A tryptophan flanked by a lysine and a threonine marks one strand of this site on an HMA domain-containing protein from Cytophagales. Neighbouring strands offer aliphatic side chains and an arginine, and an acidic loop lies nearby. The binder is an antibody Fv.

Target sequence: MSIILFVTNIQHSDLEMLGAVLGDIPGVVKWTIDLEDCDHVLRIVGNGVCSDMLQGKLNEAGFTCRRMLDS

Starting Fv: VH: QVQLQQSGAELVKPGASVKISCKASGYTFTDLFMNWVKQRPGKGLEWIGQIYPKIGYINYNGKFKGKATLTADKSSSTAYMQFSSLTSEDSAVYFCARESEGDGFGLDYWGQGTTLTVSS VL: DIQMTQTTSSLSASLGDRVSISCRASQDVRLQLNWYQQKPDGTVKLLIHYASTLQSGVPSRFSGSGFGTDYSLTITNLEQEDIATYFCQQEGIYPSTFGAGTKLEIK

Predicted starting complex, target first:
């Protein structure tokens, strides 16, 4: 089980589509979004999920995202 | 076994600052979000915010932005919450609580709570 | 913010009874709803996560159900140790929010 954080351009109006995209990805257990801050951080909890594949799927759906790096 | 040990009760004057600590043991501190929750006497729970110690990412409840500051010290496995410009409305019990290690849902271990009293 | 409503603030029941505590969200929280028990001494314990999944070590007489905006916690065969306040929490859309709690007393 791993936590993957993305900085995104996701807006409130995108949430239904976001849910559909993530729901189709095997291994995604949980996702949450913080729309109150300027980075619109998407948190994904996954089992065996590759961050590059997640980013690709999100980009294909029209979302800009970049992974937050470990410090 | 997982434990979250919080610092002791605080009695402070309005306008002061206070820093509450939460020392984690029994798991890898950097692997999970640490959350902070406020409970006023006879009232419900308010989520203050969370910190992901691995990278220092912080997610605040907007009600507490500018009031609370979350930090974490990875070397001591300790999370901190600092308040500034305290008022009587900040008098409450404050809990730290970690996110579940399993499927990531819920706050599965809670600290014992720290009572903060702001008295004029 | 998502408002979490527990319409019953306190509840009295007898040993051995079955009770249900309801929790309503102002928006769909997509099963990302948890239940907590706070004992009179202030200690807090997670009972149920993701609407219906029982935490390890929690007695099976606790169960959760619901979907969308409407959720409930059910306790069967009430025991003295069940005297507590029960809170729901959503974590689907930040900020996370809690219900005001339902205090359970055994008469």
């Amino acid at each position: 089980m791993s936590i993957i954080l993305f900085v995104t351009n996701i807006q409130h109006s995108d949430l239904e589509m976001l849910g559909a995209v993530l729901g189709d990805i095997p291994g995604v257990v949980k996702w949450t979004i913080d729309l109150e801050d300027c980075d619109h951080v998407l948190r994904i909890v996954g089992n065996g999920v590759c961050s590059d594949m997640l980013q690709g799927k999100l980009n294909e759906a029209g979302f800009t995202c970049r992974r937050m790096l470990d410090s | 076994q997982v434990q979250l040990q919080q610092s002791g009760a605080e009695l402070v004057k309005p306008g002061a600052s206070v820093k509450i600590s939460c020392k984690a043991s029994g798991y890898t501190f950097t692997d999970l979000f640490m959350n902070w929750v406020k409970q006023r006497p006879g009232k419900g729970l308010e989520w203050i915010g969370q910190i992901y110690p691995k990278i220092g990412y912080i997610n605040y409840n907007g009600k507490f932005k500018g009031k609370a500051t979350l930090t974490a010290d990875k070397s001591s496995s300790t999370a901190y919450m600092q308040f500034s410009s305290l008022t009587s409305e900040d008098s409450a019990v404050y809990f730290c609580a970690r996110e579940s290690e399993g499927d990531g849902f819920g706050l599965d271990y809670w600290g014992q709570g720290t009572t903060l009293t702001v008295s004029s | 913010d998502i408002q979490m409503t527990q319409t019953t603030s306190s509840l009295s029941a007898s040993l051995g009874d079955r009770v249900s505590i309801s929790c309503r969200a102002s928006q769909d929280v997509r099963l990302q709803l948890n239940w907590y028990q706070q004992k009179p001494d202030g200690t807090v314990k997670l009972l149920i996560h993701y609407a219906s999944t029982l935490q390890s070590g929690v007695p099976s007489r606790f169960s959760g159900s619901g979907f969308g905006t409407d959720y409930s916690l059910t306790i069967t065969n009430l025991e003295q140790e069940d005297i507590a306040t029960y809170f729901c929490q959503q974590e689907g859309i930040y900020p996370s929010t809690f219900g005001a709690g339902t205090k359970l007393e055994i008469k």

Numbering is sequential along each chain, not by an antibody scheme. Binder residues are marked VH or VL, and unmarked ones belong to the target. All structures and binding outcomes here are computed predictions, and none has been measured. Each round is compared with the parent, the best design up to that point.

## Round 1: VH 55, VH 57 and VL 94

VH I55V/Y57F and VL Y94R come together. In CDR-H2, VH I55 touches L5, M68 and D70, and VH Y57 touches L5, V41 and M68. VL Y94, in CDR-L3, rests on T32. The combination is expected to reduce affinity sharply. No reliable pose emerges, so trimming CDR-H2 cannot be separated from adding a charge to CDR-L3.

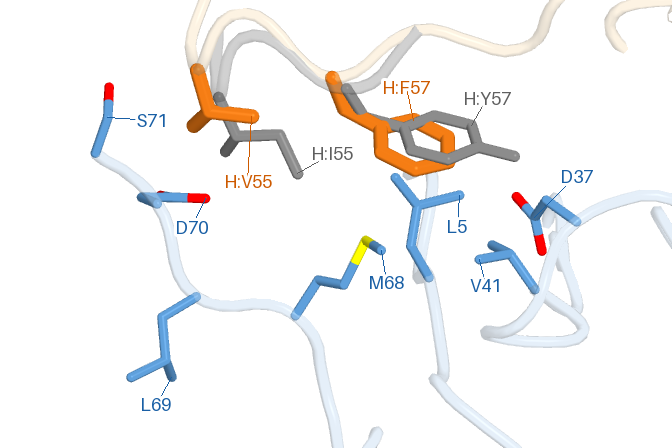
VH I55V/Y57F overlaid on the parent's pose near L5, V41 and M68, with old side chains gray, new ones orange and target residues blue. Throughout, dashed lines are the polar contacts of just the one model drawn; some don't hold up in repeat predictions, and the text doesn't count them.

## Round 2: VH 99

VH E99K reverses the charge of a CDR-H3 residue that forms a salt bridge with R43. A large reduction in affinity is expected, and the complex cannot be placed with confidence. The lysine probably turns attraction to R43 into repulsion.

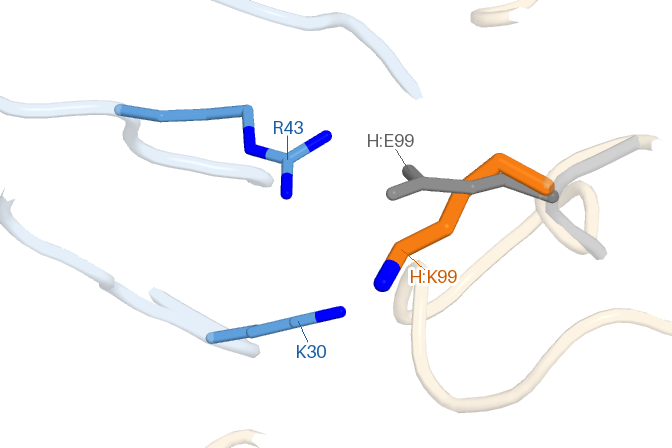
VH E99K overlaid on the parent's pose, with K30 and R43.

## Round 3: VH 105

VH F105I replaces a CDR-H3 ring lying against V29 and K30. Expected affinity is essentially unchanged, and the parent stays. Isoleucine keeps the K30 contact but loses V29, while hydrogen bonds appear from VH Q50 to R43 and from VL Q32 to the W31 backbone. The ring itself seems dispensable.

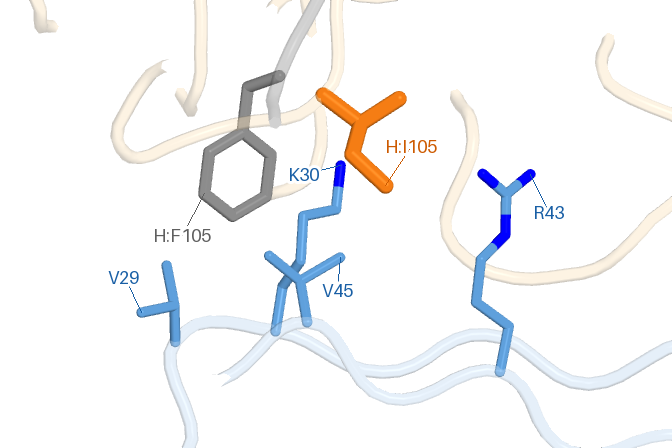
VH F105I beside V29, K30, R43 and V45.

## Round 4: VH 31, 57 and 103

In VH D31L/Y57N/D103K, the tyrosine being replaced covers L5, V41 and M68. VH D31 (CDR-H1) grazes I3, and VH D103 (CDR-H3) brushes M1, V29 and V45. The set is expected to reduce affinity greatly and yields no dependable pose. Asparagine is a plausible mismatch for that nonpolar patch, but the loss of both acids could matter too.

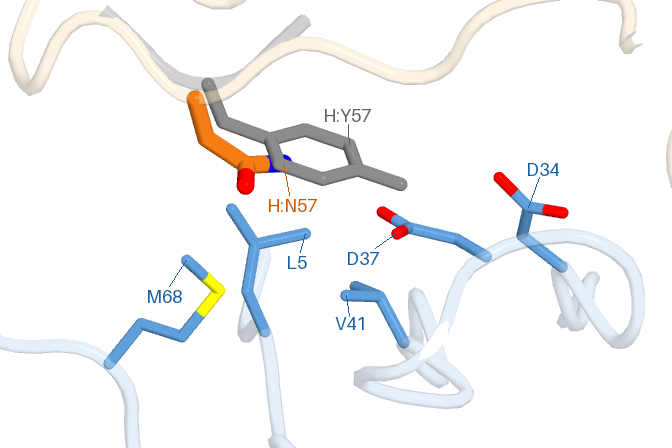
VH Y57N near L5, V41 and M68.

## Round 5: VL 92

VL G92F adds a ring in CDR-L3, where glycine only skims W31 and T32. It is expected to enhance affinity and becomes the parent. The phenylalanine packs against L15 and W31, and its backbone hydrogen-bonds to that of I33. VL Q27 gains a hydrogen bond to H12 and VL Q32 one to the W31 backbone, although VH I55 leaves L5. The ring probably covers hydrophobic surface that glycine left bare.

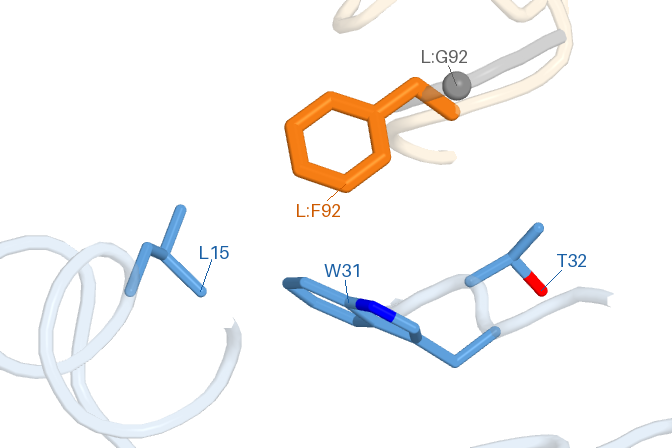
VL G92F with L15, W31 and T32.

## Round 6: VH 57

VH Y57T shortens the side chain spanning L5, V41 and M68. This replacement alone is expected to reduce affinity steeply, and the pose becomes uncertain. Threonine is probably too short to cover the patch. Whether the tyrosine hydroxyl also matters is unresolved, since phenylalanine appears only alongside other replacements.

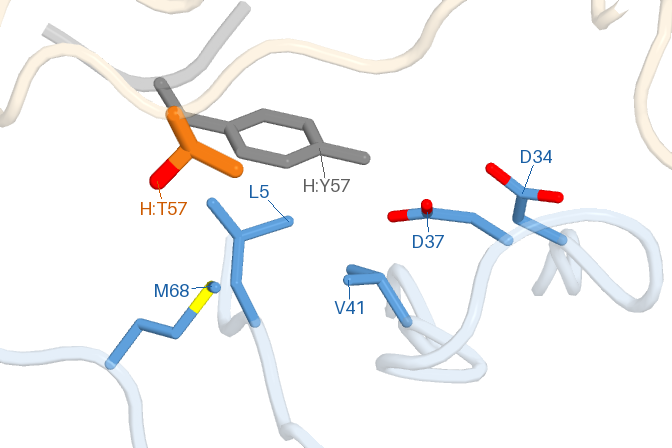
VH Y57T facing L5, V41 and M68.

## Round 7: VH 52

VH Y52W enlarges the CDR-H2 ring that sits on I3 and L5. No real change in affinity is expected, so the tyrosine stays. Tryptophan touches the same residues, while VH F33 loses L5 and VL F92 loses L15. There appears to be room for the larger ring, with no net benefit here.

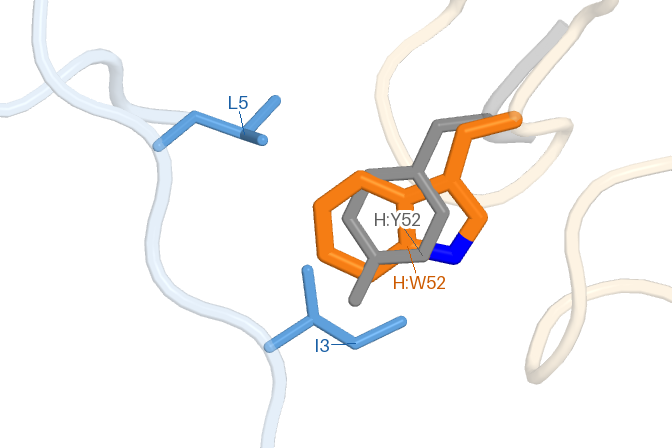
VH Y52W against I3 and L5.

## Round 8: VH 55

VH I55F puts a ring where isoleucine now meets M68 and D70. Affinity is expected to fall, and no trustworthy pose results. A bulky, flat side chain may fit poorly against the target's C-terminal tail, though there are no modelled contacts to confirm this.

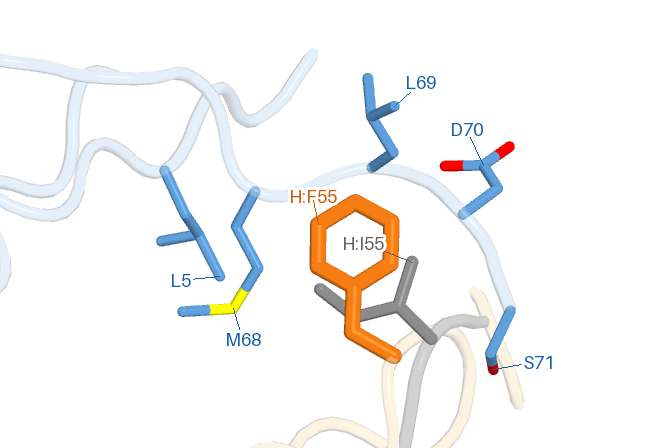
VH I55F near M68, L69 and D70.

## Round 9: VH 100

VH S100K changes a CDR-H3 serine that has no persistent contact with the target. The replacement is expected to enhance affinity strongly and is carried forward. The lysine makes no lasting contact either. Elsewhere, VH Q50 hydrogen-bonds to R43 and VL I93 packs on I33, while VL F92 loses L15. The benefit may be indirect, perhaps through the shape or charge of this acidic CDR, but the contacts do not establish a cause.

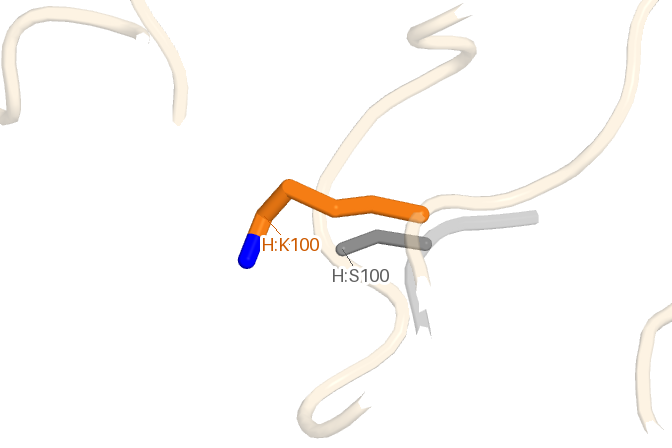
VH S100K, with no target residue near enough to draw.

## Round 10: VL 32, valine

VL Q32V replaces a CDR-L1 glutamine that lies along K30 and hydrogen-bonds to the W31 backbone. It is expected to reduce affinity. Valine has no steady hold on the target, and both the VL E91 salt bridge to K30 and a VH I55 backbone hydrogen bond to S71 disappear. The position seems to need glutamine's reach and polar tip.

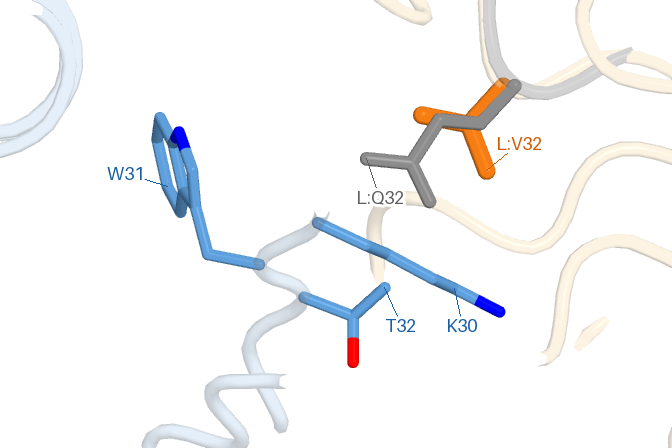
VL Q32V beside K30, W31 and T32.

## Round 11: VL 32, tryptophan

VL Q32W gives a large ring to the same position, where glutamine engages K30 and the W31 backbone. The expected result is a much greater reduction in affinity. Tryptophan packs on K30, W31 and T32, but the hydrogen bond is gone and VL I93 loses I33. Taken with valine, this suggests that the hydrogen bond matters more than added contact area.

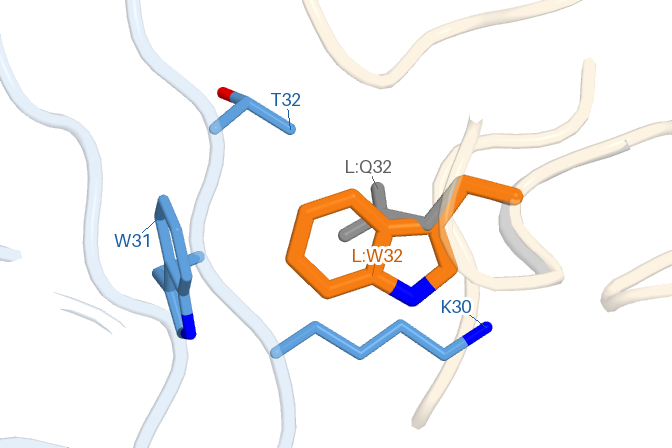
VL Q32W beside K30, W31 and T32.

## Round 12: VH 31, 52 and 55

VH D31T/Y52K/I55L alters CDR-H1 and CDR-H2. VH D31 grazes I3, and VH Y52 packs on it. VH I55 lies against M68, L69 and D70, with backbone hydrogen bonding to S71. Together they are expected to reduce affinity severely, leaving no credible pose. A charge beside nonpolar I3 is one possible cause, but no replacement is isolated.

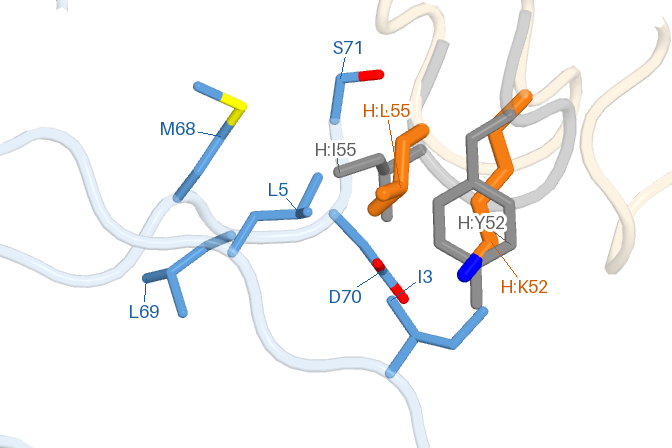
VH Y52K/I55L near I3, L5, M68 and D70.

## Round 13: VH 102, VH 105 and VL 30

VH G102S/F105I accompanies VL R30I. VH G102 (CDR-H3) brushes M1 and V45, VH F105 covers V29 and K30, and VL R30 (CDR-L1) rests on W31. Reduced affinity is expected. The serine just reaches M1, VH I105 keeps only K30, and VL I30 still meets W31. Since VH F105I was neutral in an earlier parent, suspicion leans toward the other replacements.

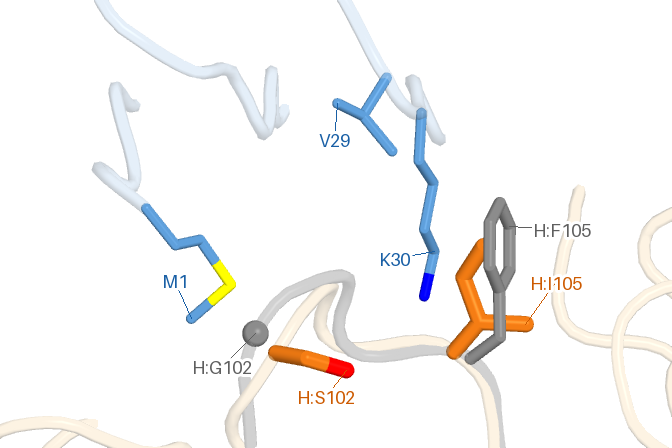
VH G102S/F105I with M1, V29 and K30.

## Round 14: VH 52, VH 102 and VL 93

VH Y52W/G102E is paired with VL I93F. In the parent, VH Y52 contacts I3, VH G102 skims M1 and V45, and VL I93, in CDR-L3, contacts I33. The set is expected to enhance affinity, and all three enter the parent.

VH W52 covers I3 and L5, VL F93 spans L15 and I33, and VH E102 only grazes M1. Hydrogen bonds form from VH N59 to D34 and from the VL D1 backbone to E36, and VL E91 now packs on K30. Meanwhile VH F33 loses L5, VH Q50 loses R43 and VH I55 loses M68. Broader hydrophobic coverage is a reasonable explanation, but the credit belongs to the set, and VH Y52W alone was neutral earlier.

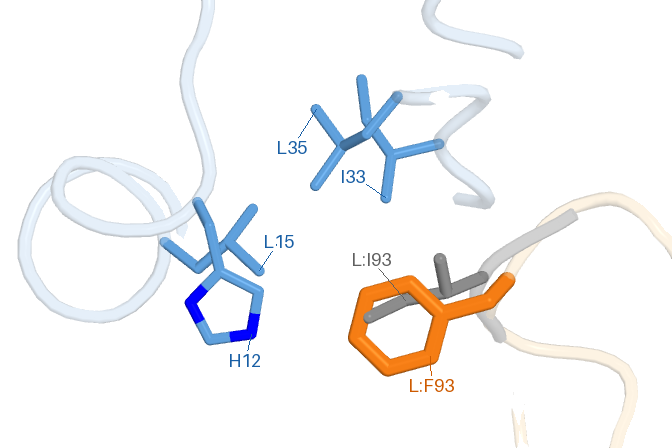
VL I93F with H12, L15, I33 and L35.

## Round 15: VH 32

VH L32K charges a CDR-H1 position whose leucine lightly touches M1. This is expected to reduce affinity substantially. The lysine finds no stable target partner, VH E101 comes against I3, and VL E91 stops packing on K30. The leucine may support the binder's own loops, since its slight contact hardly accounts for the loss.

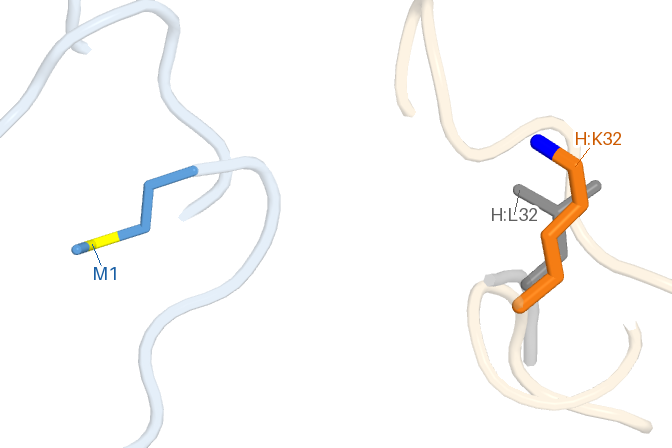
VH L32K near M1.

## Round 16: VH 33, VH 103 and VL 94

VH F33L/D103I joins VL Y94L. VH F33, in CDR-H1, packs on I3 and R43, while VH D103 brushes M1, V29, K30 and V45. VL Y94 lies over T32 and D34 and shares a backbone hydrogen bond with I33. A steep reduction in affinity is expected, with no well-defined pose. Losing both rings may strip too much packing, but the individual effects are unknown.

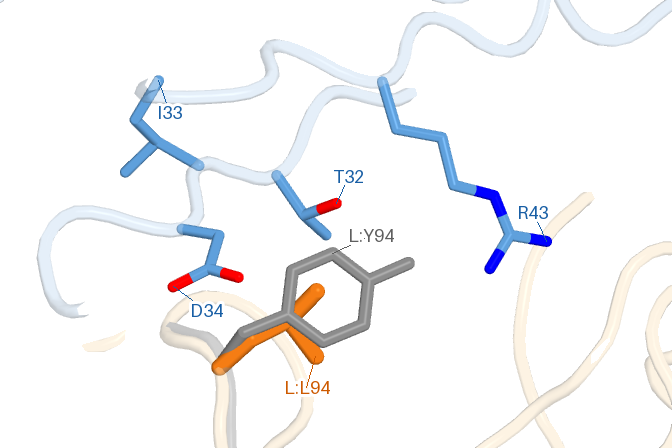
VL Y94L near T32, I33, D34 and R43.

## Round 17: VL 30

VL R30T shortens the side chain resting on W31. It is expected to reduce affinity by a wide margin. Threonine makes no consistent target contact, and VL F92 loses its packing on I33. Arginine's length and flat cationic tip probably suit the indole ring. Isoleucine retained the contact in round 13, but that variant also lost ground.

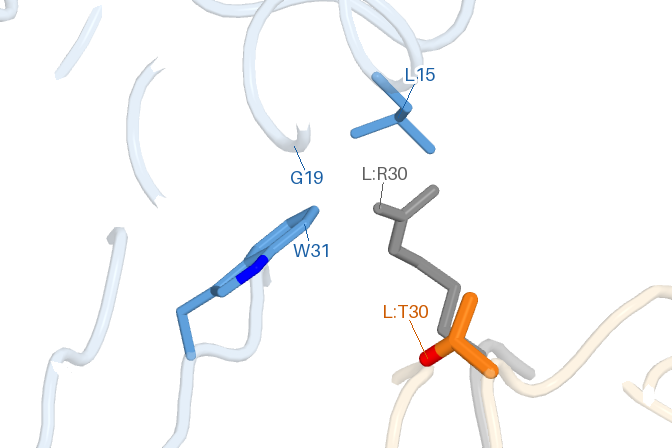
VL R30T with L15, G19 and W31.

## Round 18: VH 31

VH D31S removes the charge from a residue that only grazes I3. Here the expectation is greatly reduced affinity. Serine grazes I3 just as aspartate does, so the contacts offer no explanation. The result does raise the possibility that replacing VH D31 contributed in rounds 4 and 12.

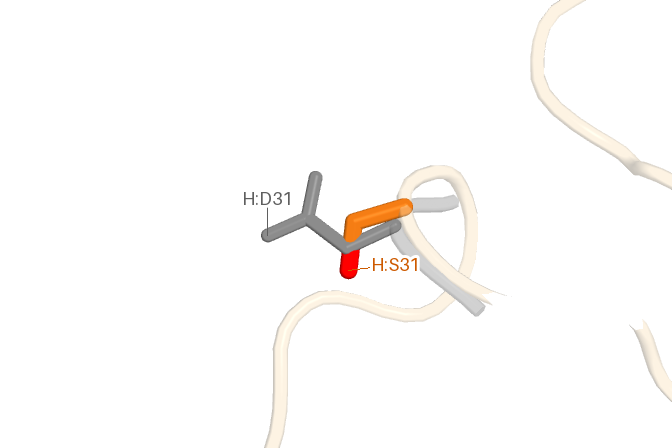
VH D31S, with no target residue close enough to show.

## The resulting design

The best design comes from round 14 and carries VH Y52W/S100K/G102E and VL G92F/I93F. It is expected to have much higher affinity than the starting Fv, and its interface is predicted with confidence.

Final Fv: VH: QVQLQQSGAELVKPGASVKISCKASGYTFTDLFMNWVKQRPGKGLEWIGQIWPKIGYINYNGKFKGKATLTADKSSSTAYMQFSSLTSEDSAVYFCAREKEEDGFGLDYWGQGTTLTVSS VL: DIQMTQTTSSLSASLGDRVSISCRASQDVRLQLNWYQQKPDGTVKLLIHYASTLQSGVPSRFSGSGFGTDYSLTITNLEQEDIATYFCQQEFFYPSTFGAGTKLEIK

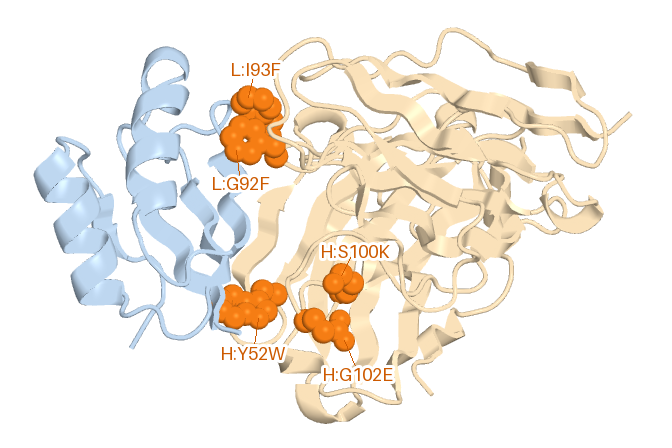
The whole final complex, with the target pale blue, the binder pale orange and side chains that differ from the start as orange spheres.

Along the W31 strand, the predictions favor aromatic packing combined with backbone hydrogen bonds. VL F92 and F93 cover W31, I33 and L15, VL Y94 lies over T32 and D34, and the CDR-L3 backbone pairs with I33. W31 appears to want a long side chain at VL 30 and a hydrogen bond to its backbone from glutamine at VL 32.

On the neighbouring strands, they favor rings over I3, L5 and M68, supplied by VH F33, VH Y57 and either tyrosine or tryptophan at VH 52. They also favor acids opposite the basic residues: VH E99 for R43 and VL E91 for K30. VH 105 tolerates phenylalanine or isoleucine beside K30.

The predictions argue against a positive charge at VH 99, a short side chain at VH 57 or VL 30, phenylalanine at VH 55, and a nonpolar residue at VL 32. They also favor keeping VH D31, L32 and K100, which hardly touch the target, if at all, yet strongly affect expected affinity.